# Reshaping a nanobody against a bacteriocin-type signal sequence-containing protein

The target is a bacteriocin-type signal sequence-containing protein from Micromonosporaceae.

Target sequence: MTKMMTRVGDAVLAKVLGREEAGACVPENGQACGCVASNGYCSGGYYFRYYRQGYYNCYGSCVTSTSRSICYTKKVGVC

Starting nanobody, numbered sequentially along the chain: QVKLEESGGGLVQAGGSLRLSCAASGSISSINTMGWFRQAPGKEREFVADIDLGNGNTYYADSVKGRFTIYRDNYKNTVYLQMNSLKPEDTAVYYCNAESRNGREDYWGQGTQVTVSS

Structure prediction before any mutation:
Amino acid sequence: MTKMMTRVGDAVLAKVLGREEAGACVPENGQACGCVASNGYCSGGYYFRYYRQGYYNCYGSCVTSTSRSICYTKKVGVC
Amino acid sequence: QVKLEESGGGLVQAGGSLRLSCAASGSISSINTMGWFRQAPGKEREFVADIDLGNGNTYYADSVKGRFTIYRDNYKNTVYLQMNSLKPEDTAVYYCNAESRNGREDYWGQGTQVTVSS
């Protein structure tokens, strides 16, 4: 049985499977990273920017979502 | 520190179009949101549009919805405001805004004048 070179085989397998590097998560994935700015909304004639609890995603970016608790809001202007 | 530089303002007739640009430079990895505000003489600074740089979500003031489009260039750290069907009430100084991920640092450009004549 012919053995393939491990490092060449690993590189080929990664390309065949596609996004294995893109699918691998950094060690911080899921850890809290404080409050994160998100899109604002107009309310009562003012534009408020929302800040929600953040977490690190698979790529190490600090992100949030609308399902996360609001940390605070900041009035930035009128609507 | 982040520096914002607006361009693209000018004088245009009603019904016309302009595209504003806002280029961010400096410590840009900490920026999570960019947007546009405008201020006419004697008025408070008014929200126009913003974009979340992480997920691409946009939000527009009702007064510009359907006429203005905010979008970004992923390769240049630049955000654009395409302004169509301009009206005299769109006349203002347009300011680019950027906000850090944690909201503790706000950055504002020096503004670019947009004048819409009848």

All structures and binding changes here are computed predictions, not measurements.

## CDR2, CDR1 and the target's Ala37 to Arg49 stretch

Round 1 changes the binder's Asp50 to Ile in CDR2, and the predicted effect is negative. Aspartate hydrogen-bonds to the target's Asn39 and Tyr47. Isoleucine's side chain cannot, which may be why the variant finds no reliable binding position.

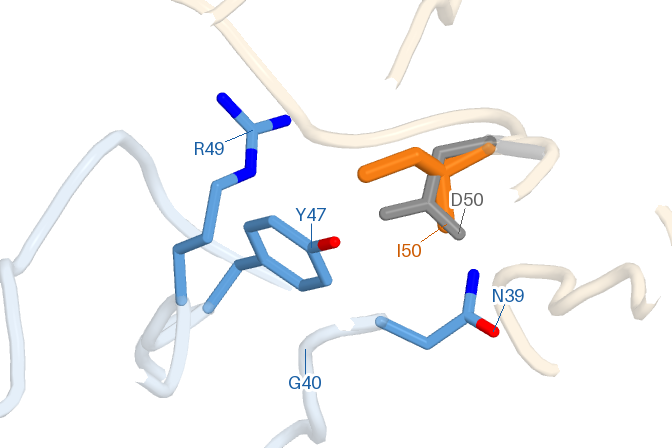
Asp50 to Ile, overlaid on the earlier pose near Asn39, Tyr47 and Arg49, with the old side chain gray, the new one orange and target residues blue. Here and below, any dashes link polar atoms that lie close in one sampled model; the description keeps to bonds found in a majority of the models.

Round 2 tries Tyr59 to Trp, also in CDR2, and comes out behind in the prediction. Tyrosine lies against the target's Gly40, Tyr41 and Tyr47 and hydrogen-bonds to the Cys42 backbone. Tryptophan yields no dependable pose, perhaps because its larger ring fits poorly.

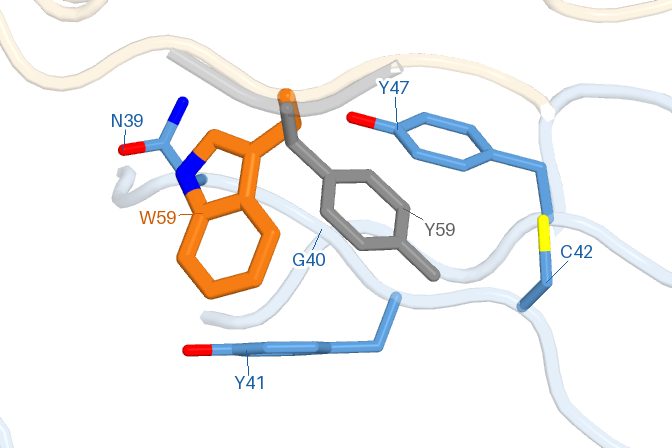
Tyr59 to Trp, overlaid on the earlier pose near Gly40, Tyr41, Cys42 and Tyr47.

In round 3, CDR2's Asn57 to Gln leaves the prediction about level. Both residues bond to the target's Asn39 through their backbone, so side-chain length seems to matter little. Contacts come and go elsewhere, and the starting design remains the current lead.

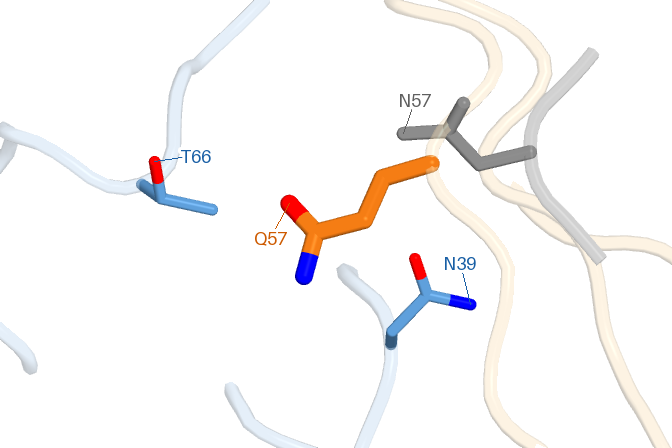
Asn57 to Gln, with the target's Asn39 and Thr66.

Round 4, Tyr59 to His, has a negative predicted effect. The smaller, more polar ring may not reproduce tyrosine's contacts, though the pose is too uncertain to tell.

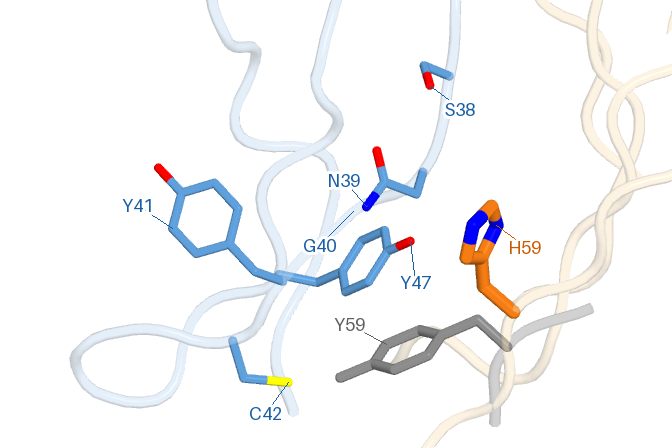
Tyr59 to His, with the target's Gly40, Tyr41, Cys42 and Tyr47.

Thr33 to Ser, in CDR1, falls behind in the prediction for round 5. Threonine only grazes the target's Ala37, Ser38 and Arg49, yet removing its methyl group leaves the complex uncertain. The contacts do not explain this.

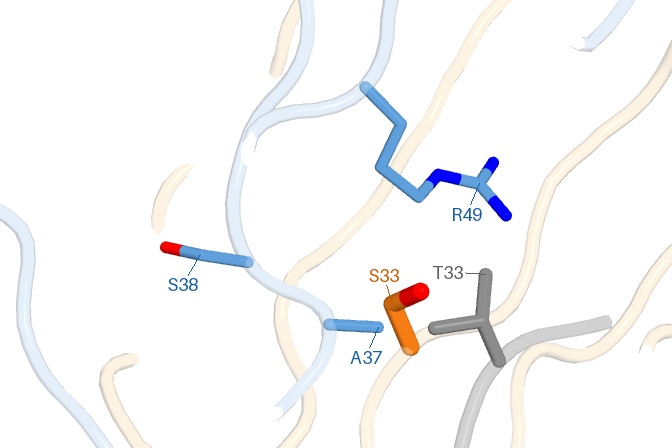
Thr33 to Ser, with the target's Ala37, Ser38 and Arg49.

Round 6 brings Tyr59 to Pro, which comes out far ahead in the prediction and becomes the current lead. Of tyrosine's contacts, proline keeps only the packing against the target's Tyr47. The binder's Asp50 now also packs there and releases the target's Asn39, which Asn57 holds by its side chain instead of its backbone. The binder's Asn32 loses its bond to the target's Ala37. A compact, rigid residue may let CDR2 settle in a way the three aromatic side chains do not.

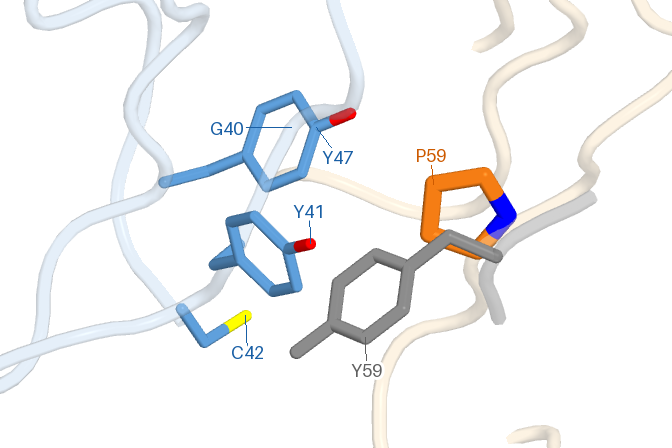
Tyr59 to Pro, with the target's Gly40, Tyr41, Cys42 and Tyr47.

## CDR3, CDR1 and the strands around the target's Val36 and Arg49

Round 7 turns CDR3's Glu99 to Arg, with a strongly negative predicted effect. Glutamate forms salt bridges with the target's Arg49 and Lys74 and a hydrogen bond with Tyr51. Arginine would put a positive charge beside two others, a likely reason no convincing pose emerges.

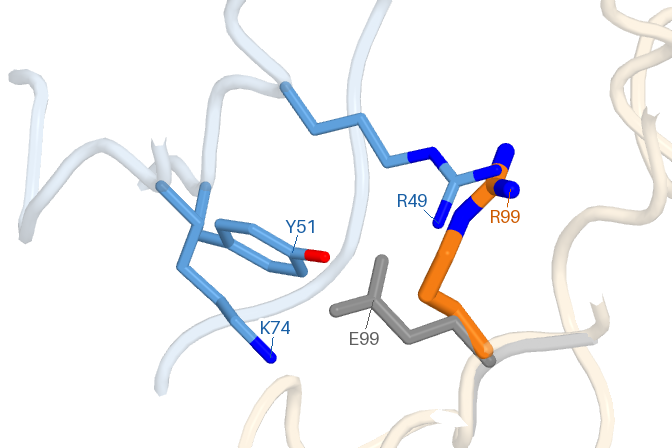
Glu99 to Arg, overlaid on the earlier pose near the target's Arg49, Tyr51 and Lys74.

In round 8, CDR1's Asn32 to Tyr comes out ahead in the prediction and joins Pro59 in the current lead. Asparagine only brushes the target's Ala37, whereas tyrosine rests on Val36. The pose shifts, and the binder's Arg101 gains packing against the target's Cys62. Covering this nonpolar patch plausibly supplies the benefit.

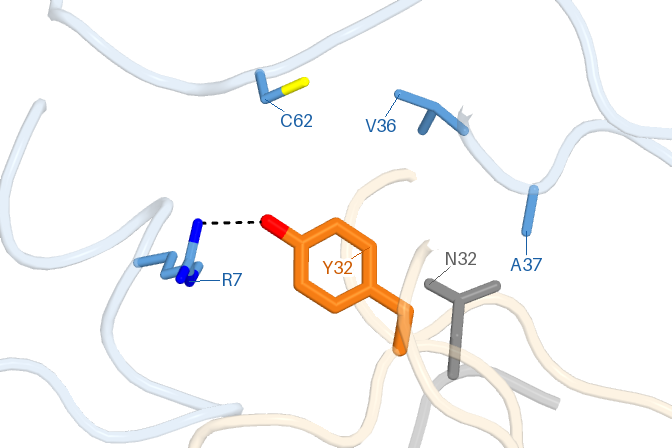
Asn32 to Tyr, with the target's Val36, Ala37 and Cys62.

The predicted effect of round 9, Arg101 to Phe in CDR3, is negative. Phenylalanine preserves the backbone bond with the target's Ala37 and the packing on Val36, but loses Cys62, despite small gains elsewhere. Arginine's long, flexible chain may span the patch better than a stiff ring.

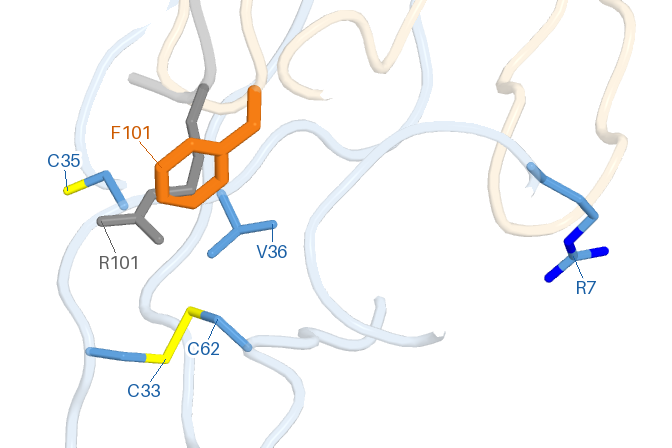
Arg101 to Phe, with the target's Cys35, Val36 and Cys62.

Round 10 takes CDR3's Gly103 to Asp and lands far behind in the prediction. Glycine's backbone bonds to the target's Lys74; aspartate instead packs against Tyr51 and Tyr72 and hydrogen-bonds to the latter. The pose moves and CDR1 gains contacts, but the binder loses backbone bonds from Arg101 to the target's Ala37 and from Asn102 to its Tyr72. The link from Asn57 to the target's Asn39 also goes.

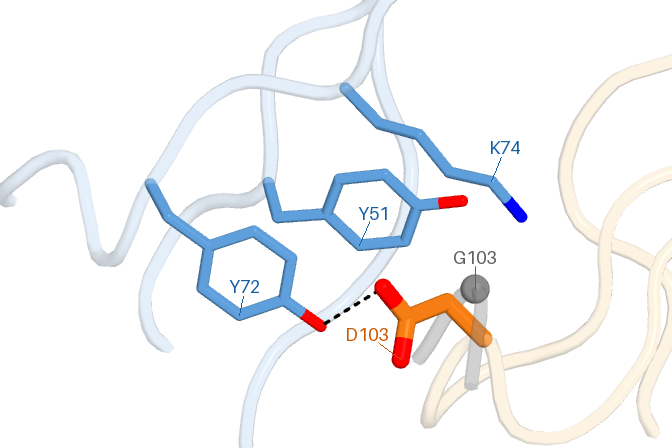
Gly103 to Asp, with the target's Tyr51, Tyr72 and Lys74.

For Gly103 to Val in round 11, the predicted effect is strongly negative. Valine makes no lasting target contact, the pose shifts, and the same Arg101 and Asn102 backbone bonds disappear. Since a charged and a nonpolar substitution share this damage, the loop probably depends on glycine's small size or backbone freedom.

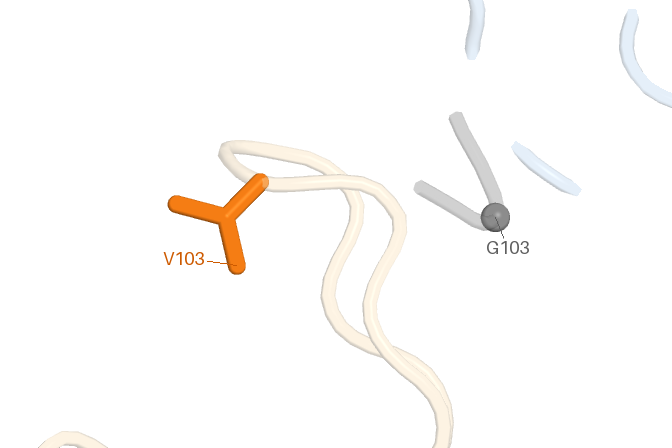
Gly103 to Val, with the old binder overlaid on the new pose and no target residue near enough to draw.

Round 12 changes CDR1's Gly35 to Ser, and the variant trails far behind in the prediction. Glycine scarcely meets the target's Arg49, while serine hydrogen-bonds to it. However, the binder's framework Phe47 loses its packing on the target's Cys42. Crowding is possible, but the contacts do not fully explain so large a drop.

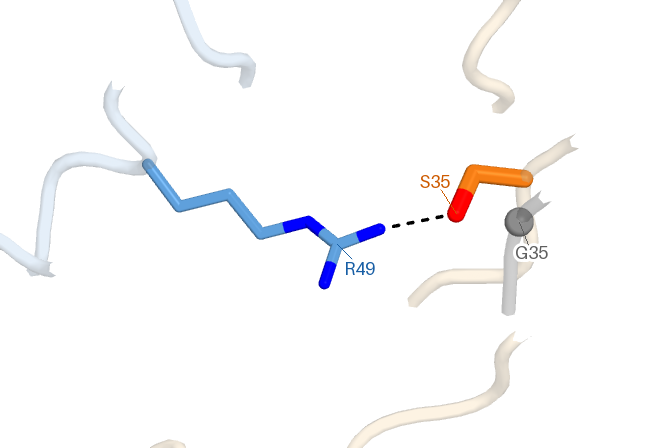
Gly35 to Ser, with the target's Arg49.

Arg101 to Asn, in round 13, comes out behind in the prediction. Asparagine retains the target's Val36 and the backbone pairing with Ala37, and even adds a second bond to that backbone. Like phenylalanine, though, it misses Cys62, and the extra bond apparently does not compensate.

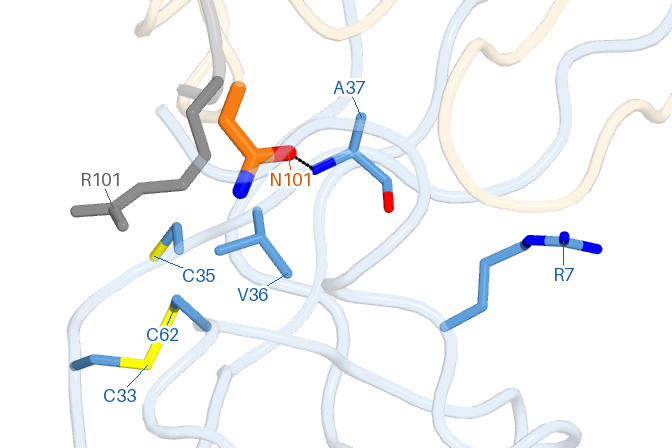
Arg101 to Asn, with the target's Val36, Ala37 and Cys62.

Round 14 lengthens CDR3's Asn97 to Gln, with a negative predicted effect. Either amide hydrogen-bonds to the target's Arg49, but with glutamine the pose shifts and the binder's Tyr32 gains a bond to the target's Cys62 backbone. No lost contact explains the result; the shorter amide may simply suit the spacing.

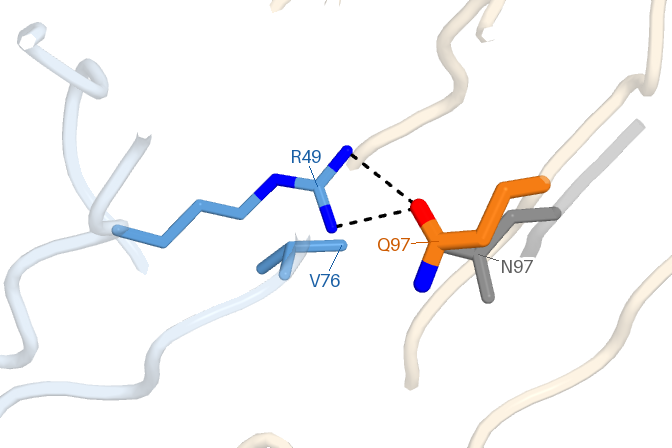
Asn97 to Gln, with the target's Arg49 and Val76.

In round 15, Tyr32 to Asp finishes behind in the prediction. Aspartate gives up the target's Val36 and only skims Ala37, much as asparagine did. The pose shifts, and the binder's Arg101 leaves the target's Cys62. Both small polar residues thus appear to leave uncovered a patch that tyrosine helps cover.

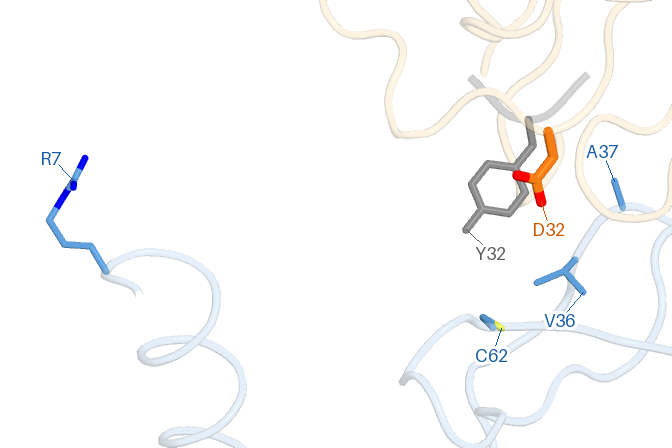
Tyr32 to Asp, with the target's Val36, Ala37 and Cys62.

## The loops beside the target's Ala37

Round 16 swaps CDR2's Asp52 to Asn; the predicted effect is positive, and the substitution enters the current lead. Aspartate hardly reaches the target's Ala37, while asparagine hydrogen-bonds to the backbone of Ala37 and Ser38. Its amide can donate to backbone carbonyls, as a carboxylate cannot, which likely helps. The binder's Tyr32 adds packing on the target's Ala37, Pro59 does so on Gly40, and Asn55 takes over from Asn57 in bonding to the target's Asn39.

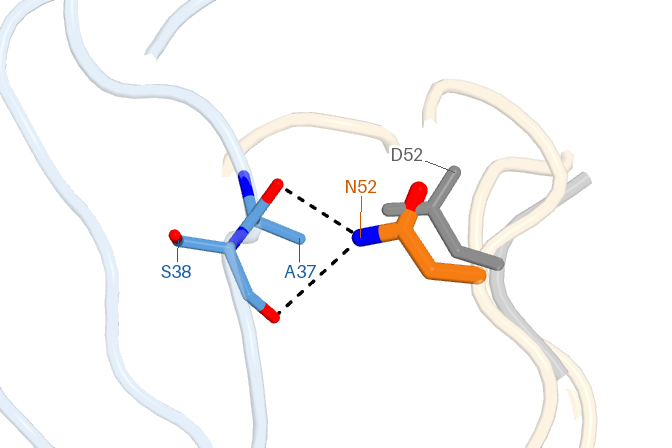
Asp52 to Asn, with the target's Ala37 and Ser38.

Round 17, Arg101 to Glu, has a negative predicted effect. The backbone bond with the target's Ala37 survives, but packing on Val36 and Cys62 is lost, and the binder's Tyr32 no longer rests on Ala37. All three replacements for arginine lose Cys62, suggesting that its reach matters.

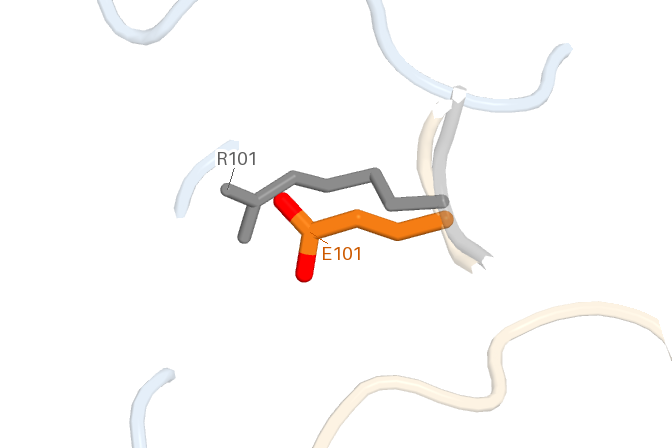
Arg101 to Glu, with the old binder overlaid on the new pose and no target residue near enough to draw.

## What this target wants from a binder

The best design combines Tyr59 to Pro, Asn32 to Tyr and Asp52 to Asn. It comes out far ahead of the start in the prediction, with a confidently modelled interface.

Final sequence: QVKLEESGGGLVQAGGSLRLSCAASGSISSIYTMGWFRQAPGKEREFVADINLGNGNTPYADSVKGRFTIYRDNYKNTVYLQMNSLKPEDTAVYYCNAESRNGREDYWGQGTQVTVSS

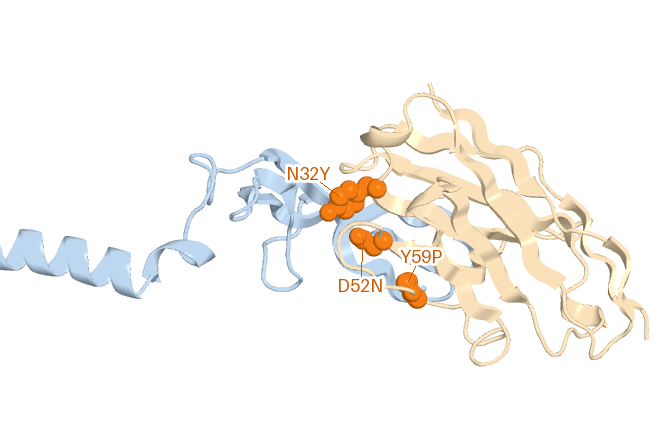
The final complex, with the target pale blue, the binder pale orange and the changed side chains as orange spheres.

Over the target's Val36, Ala37 and Cys62, the predictions favor side chains with reach: the binder's Tyr32 and Arg101. Along the target's Ala37 to Tyr47 stretch, they favor a neutral hydrogen-bond donor at binder position 52 and a compact proline at 59.

The target's Arg49 and Lys74 call for acidic and polar partners. The binder's Glu99 pairs with both, Asp50 bridges to Arg49 while bonding to Tyr47, and Asn97 adds a short amide against Arg49. The binder's framework residues Phe37, Phe47, Trp108 and Glu44 to Glu46 meet the target's Tyr47, Val76 and Val78, although no round tests them.

In the binder, the predictions argue against a positive charge at 99, a hydrophobic residue at 50, aromatic rings at 59, small polar residues at 32, trimming Thr33, and replacing Gly35 or Gly103. They favor preserving CDR3's backbone bonds and the existing packing over adding an isolated hydrogen bond.